Designing a nanobody against a Gammaproteobacteria methyltransferase

Target, a methyltransferase from a Gammaproteobacteria bacterium (possibly a single domain): MDSIFKSSMVALKPGGIFGVVEHRANPGTDLEAMKSSGYVTEAHAIEVALKNGFELVAKSEINANSKDTKDHPKGVWTLPPRLRLDDVDREKYESIGESDRMTLLFRKPL

Starting nanobody, numbered sequentially along the chain: QVQLVETGGGLVQPGGSLRLSCTASGFTFSKNNMTWYRQAPGKQRELVAVILSDDGRTNYTDSVRGRFTISRDNTKNMVYLQMNSLKPEDTAVYYCNVSYSGSWGQGTQVTVSS

Backbone model:
């Protein structure tokens, strides 16, 4: 995540826009759990963006999924399309669908 | 062990102000970013504001930008949320946390009602 924000800061003109869609962890998920699960908290995404000089402009719930409990045995990859548990509880994970995702819009300052 | 104690909530009329305080312990406060969250009845806990430990930069969710101000005092291990121009939709239990902690305080209730 940090390297994407660094590269975007170099590439964008002042006032340039950068969108992020990412698997959303429950608030309070620690860094180690984020790394192992593939979910990222909104707080962490915003913190990384701020450290790289971006500002948050907008949020959208267009990629939200309230069915995602974010507590799956193989992290986010338990869910479709990966289905990392193969046939184990497949109907359960297919009924949840794809992960709950944050959708954030950032801007490089003027 | 992370411990968080939120205070300063209350009942206030629309357009009013409140200042929330959070006392934090169990981690090196001055080296960690701090976040305010809120949870309205029947909704998920949502991020309100972030303040960085490095240089004190802040960010806010859209619905509170320009009305709320997050600040910190590293000598007292405290984080604050100044809430101005309060609206009924700001009604929630407010929590502070360090972004990596799964431990939560009791929160402080803010109710904005005429």
């Amino acid at each position: 995540m940090d390297s994407i924000f660094k590269s975007s800061m170099v590439a964008l003109k002042p006032g340039g826009i950068f969108g992020v869609v990412e698997h959303r962890a429950n608030p309070g998920t620690d860094l180690e759990a984020m790394k192992s699960s593939g979910y990222v908290t909104e707080a962490h995404a915003i913190e990384v963006a701020l450290k790289n000089g971006f500002e948050l402009v907008a949020k959208s719930e267009i990629n939200a999924n309230s069915k995602d409990t974010k507590d799956h045995p193989k992290g986010v990859w338990t869910l479709p399309p990966r289905l990392r548990l193969d046939d184990v509880d497949r109907e359960k994970y297919e009924s949840i669908g794809e992960s709950d995702r944050m959708t954030l819009l950032f801007r490089k300052p003027l | 062990q992370v411990q968080l104690v939120e205070t300063g909530g209350g009942l206030v009329q629309p357009g009013g102000s409140l200042r929330l305080s959070c006392t934090a312990s169990g981690f090196t406060f001055s080296k960690n970013n701090m976040t305010w969250y809120r949870q309205a009845p029947g909704k998920q806990r949502e991020l309100v504001a972030v303040i960085l430990s490095d240089d004190g930069r802040t960010n806010y969710t859209d619905s509170v930008r320009g009305r709320f101000t997050i600040s910190r005092d590293n000598t007292k291990n405290m984080v604050y949320l100044q809430m101005n121009s309060l609206k009924p939709e700001d009604t929630a239990v407010y929590y502070c946390n360090v972004s990596y902690s799964g431990s939560w305080g009791q929160g402080t209730q803010v109710t904005v009602s005429s």

Every structure and binding outcome here is computed, and none has been measured.

1. Problem: The starting nanobody cannot be placed reliably on the target, so its Thr58 (CDR2) and Ser99 (CDR3) have no assignable partners. What do the mutations T58I and S99P do? Solution: The candidate ranks lower and is dropped. Its position is just as uncertain, leaving no contacts to explain the result.

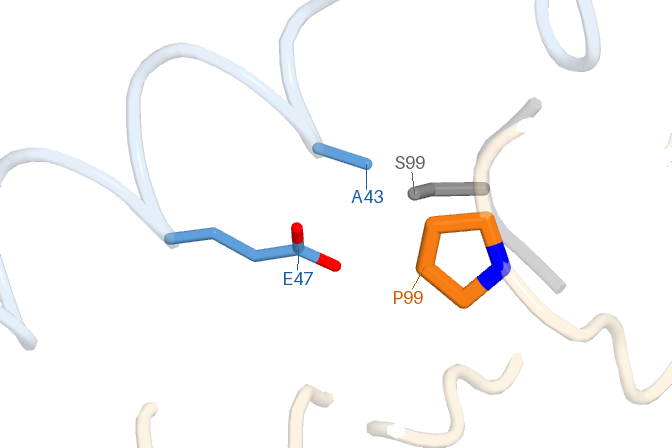
S99P near target Ala43 and Glu47, with the old side chain gray, the new one orange and target residues blue. Each close-up shows one of several predicted models, with close polar atoms joined by dashes; a bond that most other predictions lack is treated as absent in the text.

2. Problem: Binder Asn33 (CDR1), Leu52 and Arg57 (both CDR2) also lack defined contacts. How does a candidate with N33R, L52S and R57W fare? Solution: It comes out behind in the prediction. No dependable binding mode emerges to suggest why, and the starting design remains the current lead.

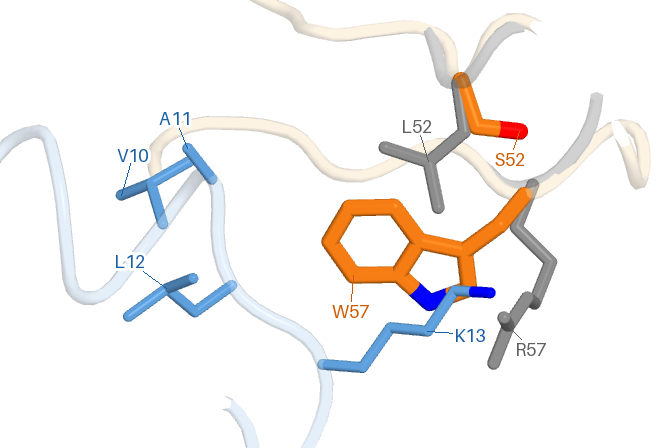
R57W and L52S near target Val10, Ala11, Leu12 and Lys13, with the old binder overlaid on the new pose.

3. Problem: V50T and L52I change two hydrophobic CDR2 residues with no established partners, adding a hydroxyl to one and moving the branch point of the other. What follows? Solution: The modelled interaction gets weaker, and the pair is discarded. With docking still unresolved, the cause is unclear.

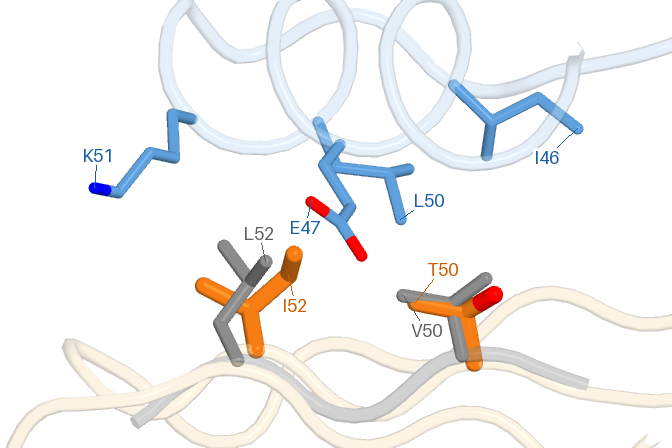
L52I and V50T beside target Ile46, Glu47, Leu50 and Lys51.

4. Problem: Binder Ser99 and Tyr100, in CDR3, have no settled contacts. What happens with S99I and Y100R? Solution: The candidate ranks far higher and becomes the current lead, now with a defined pose. Ile99 packs against Ala43, His44 and Glu47 on a target helix. Arg100 forms a salt bridge with target Glu47, lies against Leu31 and His44, and makes a backbone-to-backbone hydrogen bond with Leu31, although it also sits near the like charge of target Lys51. A nonpolar anchor beside a charge pair probably fixes the loop in place, but the credit cannot be divided.

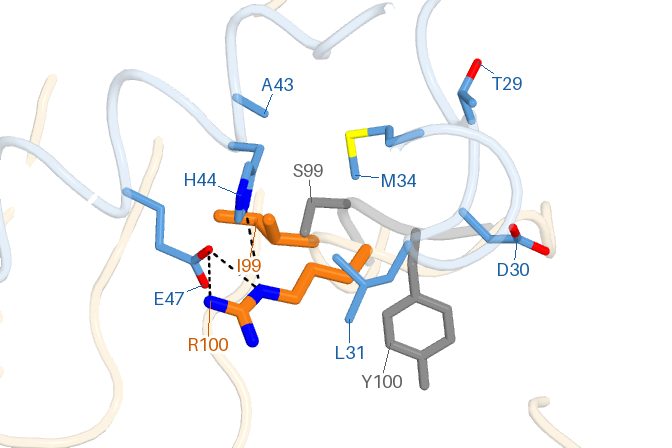
Y100R and S99I among target Leu31, Met34, Ala43, His44 and Glu47.

5. Problem: Binder Asn33 now rests against target Glu47 and hydrogen-bonds to it, while Ser53 and Asp54 in CDR2 make no lasting contact. What is the effect of N33D, S53G and D54N? Solution: Together they are predicted to stabilize the complex, and all are carried forward. Asp33 still lies against Glu47, trading the hydrogen bond for a nearby like charge, but gains a salt bridge to target Lys51. That pairing may outweigh the repulsion. Gly53 and Asn54 stay off the target, though they could contribute indirectly.

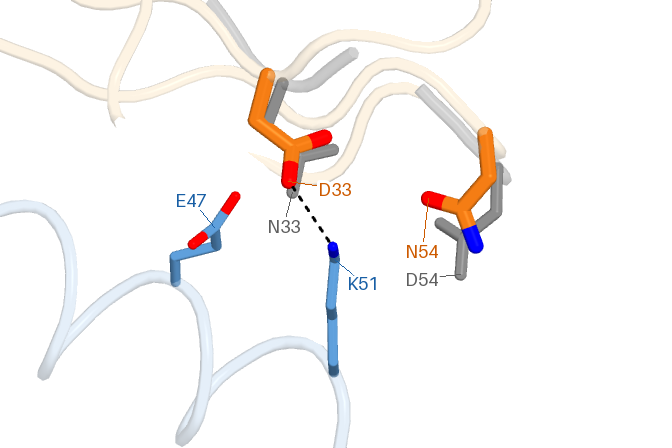
N33D and D54N, shown with target Glu47 and Lys51.

6. Problem: Binder Asp33 pairs with target Lys51, Leu52 packs against target Glu47, Leu50 and Lys51, and Arg100 pairs with target Glu47. How do D33Y, L52G and R100N compare? Solution: They are predicted to be severely damaging and are not kept. The candidate has no reliable pose, plausibly because the salt bridges and the leucine's packing disappear together.

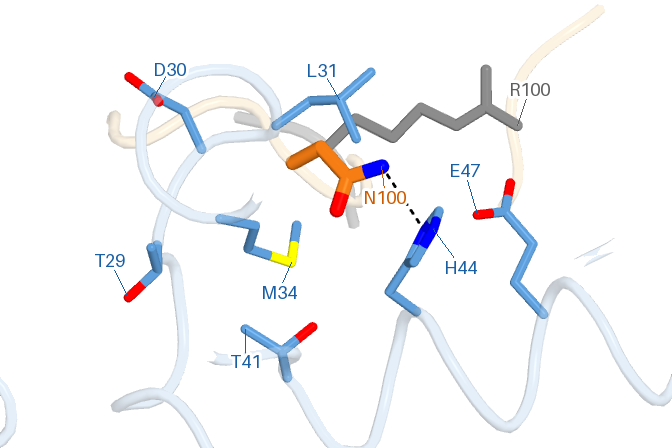
R100N near target Leu31, Met34, His44 and Glu47.

7. Problem: Binder Ile99 sits on target Ala43, His44 and Glu47, Arg100 engages target Leu31 and Glu47, and Ser101 grazes target Gly28 and Asp30. What comes of I99S, R100Y and S101P? Solution: The candidate falls far behind in the prediction and is dropped. The nanobody shifts: Ser99 hydrogen-bonds to target Glu42 and Lys59, Tyr100 only skims Asn26, Pro27 and Lys70, and Pro101 has no steady partner. Binder Arg57 gains packing on target Leu50 while Leu52 loses it. The new polar contacts seem a poor substitute for the CDR3 anchor.

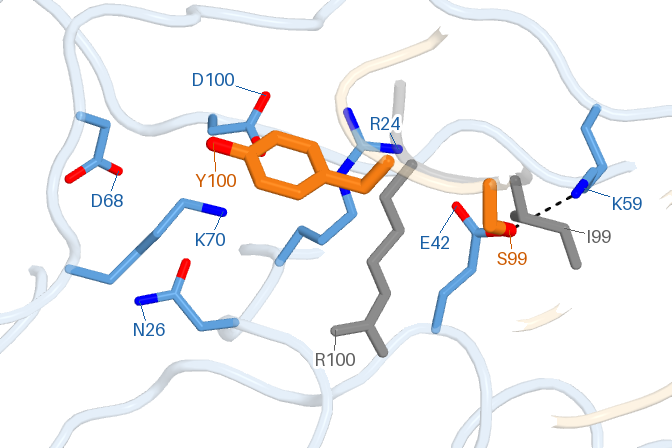
R100Y and I99S near target Asn26, Glu42, Lys59 and Lys70, with the old binder overlaid on the new pose.

8. Problem: Binder Asn32 (CDR1), Asp55 and Gly56 (both CDR2) have no persistent contact with the target. What do N32R, D55N and G56S do? Solution: The modelled interaction gets stronger, making this the current lead. The new residues also stay clear of the target, but binder Arg57 now packs on target Leu50, and Arg100 on target Met34 and His44. The benefit looks indirect, perhaps arising from loop shape or a more positive overall charge.

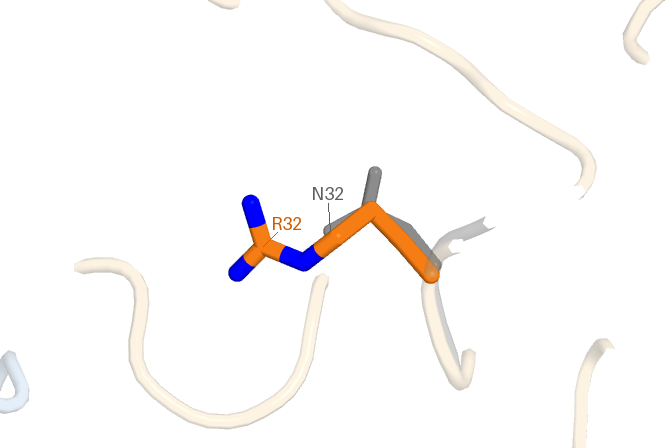
N32R, with no target residue close enough to be drawn.

9. Problem: Binder Asp33 and Leu52 both meet target Glu47 and Lys51, while Ser101 brushes the target's Gly28–Asp30 loop. Where do D33K, L52Y and S101F place the candidate? Solution: It ranks far lower, cannot be docked with confidence, and is set aside. Lys33 would face target Lys51 with a like charge, and the aromatic rings may crowd their sites. Any of these could be responsible.

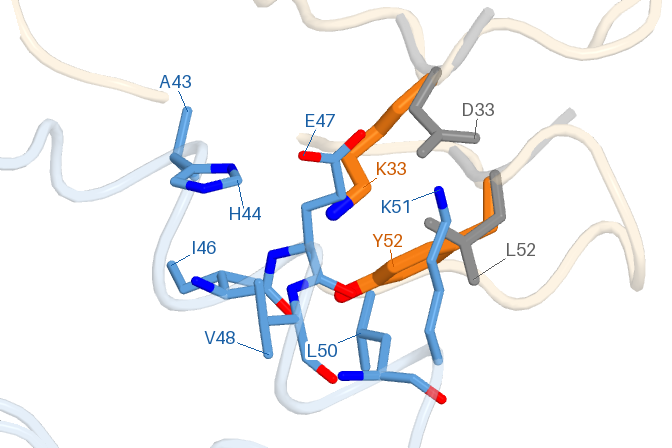
L52Y and D33K near target Glu47, Leu50 and Lys51, with the candidate overlaid on the earlier pose.

10. Problem: In CDR3, Asn97 lightly touches target Gly28, and Ile99 packs on target Ala43, His44 and Glu47. What results from N97D and I99V? Solution: The pair is predicted to destabilize the complex greatly, so the current lead stands. Asp97 and Val99 keep the same partners. Elsewhere, binder Arg57 loses its packing on target Leu50, and Val50 takes over from Asn59 against target Ile46. These small changes hardly explain so large a drop, though valine may fill the site less well or the added charge may be costly.

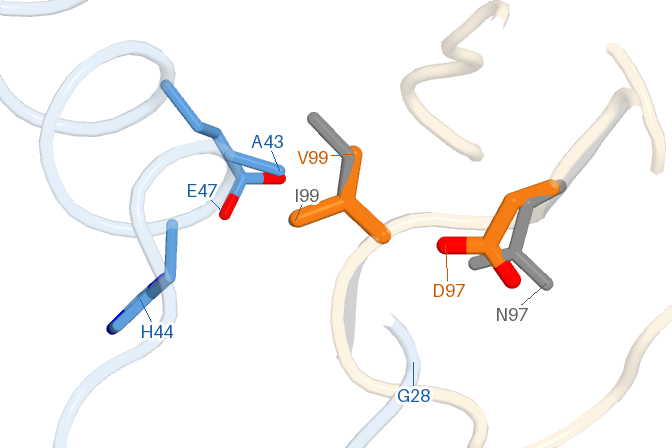
I99V and N97D with target Gly28, Ala43, His44 and Glu47.

11. Problem: Binder Arg32 is clear of the target, whereas Ile99 and Arg100 both contact target His44 and Glu47. What if R32N, I99S and R100Y restore the starting residues? Solution: The modelled interaction gets much weaker, no trustworthy pose remains, and the reversions are dropped. The CDR1 and CDR2 mutations still present apparently cannot hold the nanobody in place alone.

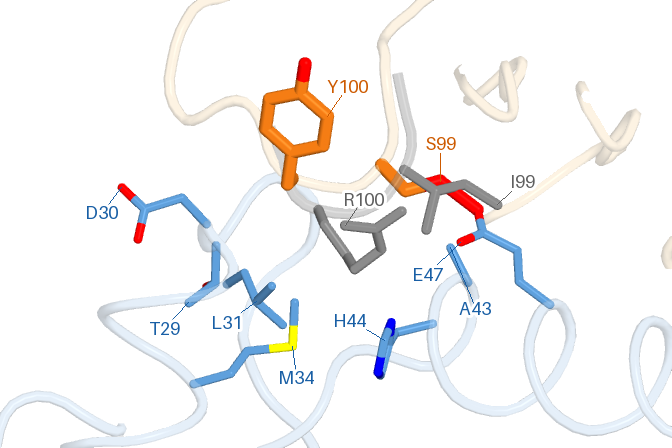
R100Y and I99S among target Leu31, Met34, Ala43, His44 and Glu47.

12. Problem: Binder Thr35 (CDR1) just reaches target Ala43, Leu52 lies across target Glu47, Leu50 and Lys51, and Arg100 bridges to target Glu47. How do T35V, L52H and R100N perform? Solution: This candidate comes out well behind in the prediction and is not retained. Its placement becomes uncertain. Asparagine lacks arginine's reach and charge, and histidine is more polar than leucine, so the loss may have several sources.

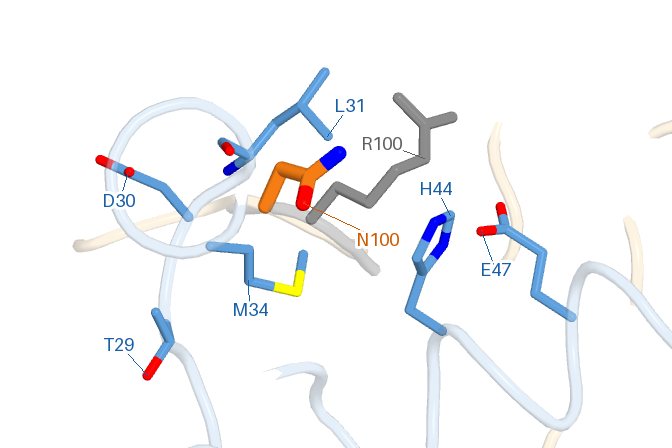
R100N near target Leu31, Met34, His44 and Glu47, with the candidate overlaid on the earlier pose.

13. Problem: Binder Arg32 and Ser56 make no steady contact, while Arg100 packs on target Leu31, Met34 and His44 and pairs with Glu47. What is the outcome of R32N, S56D and R100Y? Solution: The candidate ranks much lower and is discarded, although it keeps a pose. Asn32 and Asp56 remain off the target. Tyr100 packs on target Asp30, Leu31, Met34 and His44 and hydrogen-bonds to His44 and Glu47, but the salt bridge and the backbone bond to Leu31 are gone. Binder Gly102 gains a backbone hydrogen bond to target Gly28, while binder Leu52, Ile99 and Trp104 lose packing on target Glu47, His44 and Gly28, respectively. A neutral ring may be unable to replace the charge pair, though the other mutations also make the binder more negative.

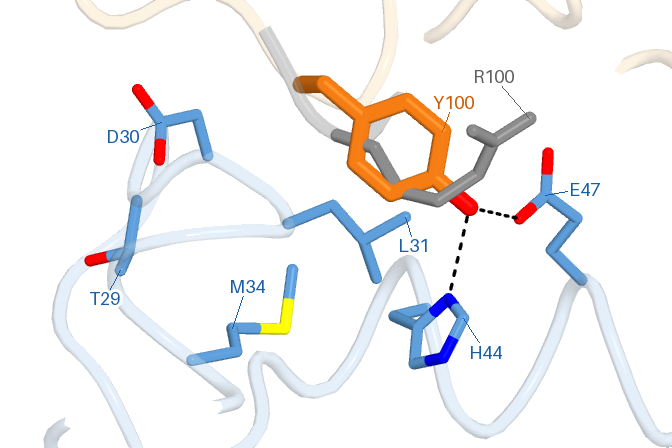
R100Y among target Asp30, Leu31, Met34, His44 and Glu47.

14. Problem: In CDR2, Val50 packs on target Leu50, and Asn59 on target Ile46, Leu50 and Leu56. What do V50L and N59F do at this hydrophobic patch? Solution: They are predicted to be highly damaging and go no further. The model no longer settles on a pose. Both side chains suit the patch chemically, so one or both may simply be too large.

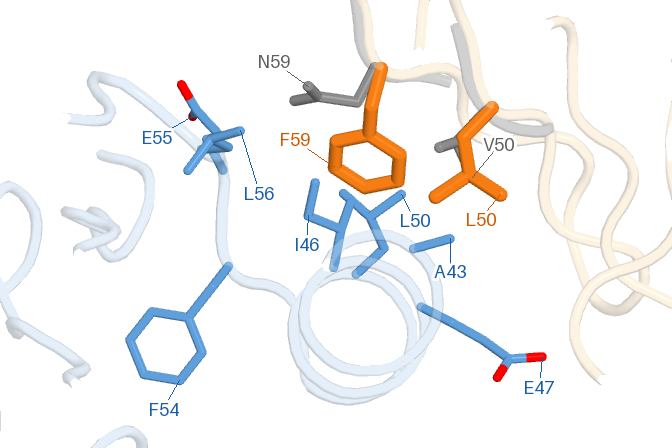
N59F and V50L near target Ile46, Leu50 and Leu56, with the candidate overlaid on the earlier pose.

15. Problem: Binder Asn59 meets target Ile46, Leu50 and Leu56, Ile99 meets target Ala43, His44 and Glu47, and Gly102 skims target Gly28 and Asp30. How does the set N59H, I99F and G102P fare? Solution: It is predicted to destabilize the complex sharply, and the current lead is unchanged. No dependable pose is found. The rings may fit poorly at 59 and 99, and proline may restrict the CDR3 backbone.

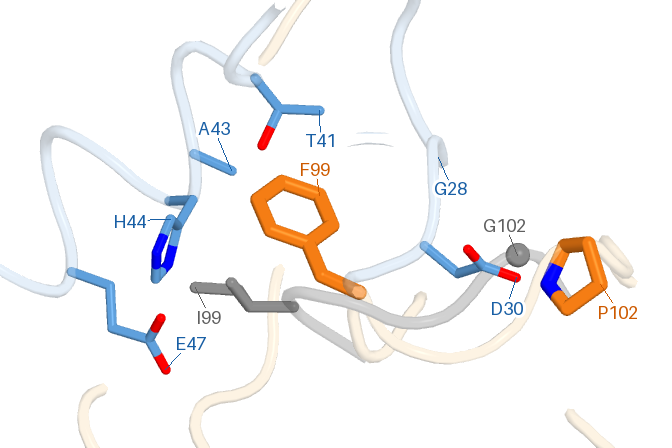
I99F and G102P near target Gly28, Asp30, Ala43, His44 and Glu47, with the candidate overlaid on the earlier pose.

16. Problem: Binder Thr58 grazes target Leu50, and Ile99 nestles against target Ala43, His44 and Glu47. What follows from T58W and I99H? Solution: The modelled interaction gets far weaker, with no clear binding mode, and neither mutation is kept. Together with the serine, valine and phenylalanine candidates, this suggests a close fit for isoleucine at 99, though the bulky Trp58 may also matter.

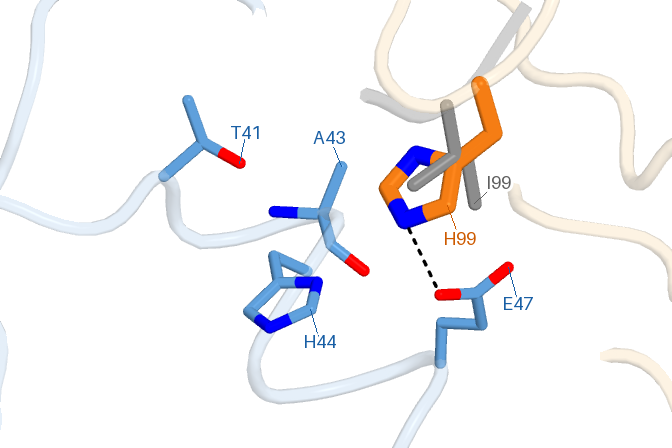
I99H beside target Thr41, Ala43, His44 and Glu47.

17. Problem: Binder Asp33 pairs with target Lys51. Binder Val50 and Arg57 both pack on target Leu50, and Arg57 also hydrogen-bonds to its backbone. What about D33H, V50T and R57L? Solution: The candidate lands far behind in the prediction, loses its defined pose, and is dropped. Histidine gives up the negative charge, threonine brings a hydroxyl to a nonpolar contact, and leucine's side chain cannot hydrogen-bond. Each is a plausible cost.

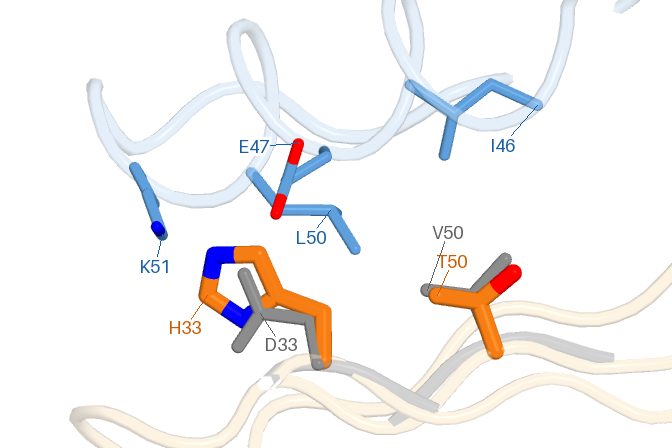
D33H and V50T near target Ile46, Glu47, Leu50 and Lys51, with the candidate overlaid on the earlier pose.

18. Problem: Binder Arg57 holds target Leu50, while Arg100 contacts target Leu31, Met34, His44 and Glu47. What is the effect of R57S and R100T? Solution: The candidate ranks far lower, has no reliable placement, and is not adopted. Short, neutral side chains probably cannot span the distances that the arginines cover.

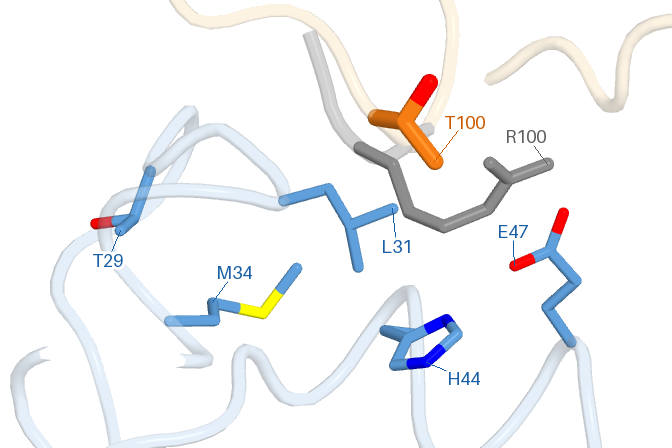
R100T near target Leu31, Met34, His44 and Glu47, with the candidate overlaid on the earlier pose.

Candidate 8 is the best design overall. It carries N32R, N33D, S53G, D54N, D55N, G56S, S99I and Y100R, ranks far higher than the start, and has a confidently predicted interface.

Final sequence: QVQLVETGGGLVQPGGSLRLSCTASGFTFSKRDMTWYRQAPGKQRELVAVILGNNSRTNYTDSVRGRFTISRDNTKNMVYLQMNSLKPEDTAVYYCNVIRSGSWGQGTQVTVSS

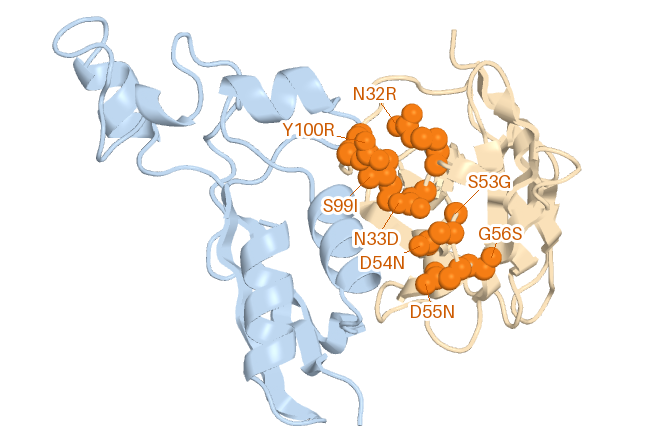
The final complex, with the target pale blue, the binder pale orange and side chains that differ from the start as orange spheres.

The predictions favor a binder that covers the target helix from Ala43 to Lys51 and reaches across to Leu31 and Met34. Mutations always came in groups, so the preference at each position is an inference. In CDR3, the target appears to want isoleucine at 99, against Ala43, His44 and Glu47, and a long, positive arginine at 100 to pair with Glu47 while its backbone bonds to Leu31. An acidic side chain at binder position 33 complements target Lys51.

In CDR2, the predictions favor moderate size: Val50, Leu52 and Asn59 around target Leu50, with Asn59 also reaching target Ile46 and Leu56, and Arg57 bonding to the Leu50 backbone. Framework residues complete the modelled interface, with binder Tyr37, Arg45 and Trp104 on target Pro27, Trp104 also on Gly28, and binder Leu47 on target Ala43. Binder positions 32 and 53–56 may help indirectly.

The predictions argue against giving up the charges at binder positions 33 and 100, placing rings at 52, 59 or 99, or shortening the side chains at 52, 57, 99 and 100.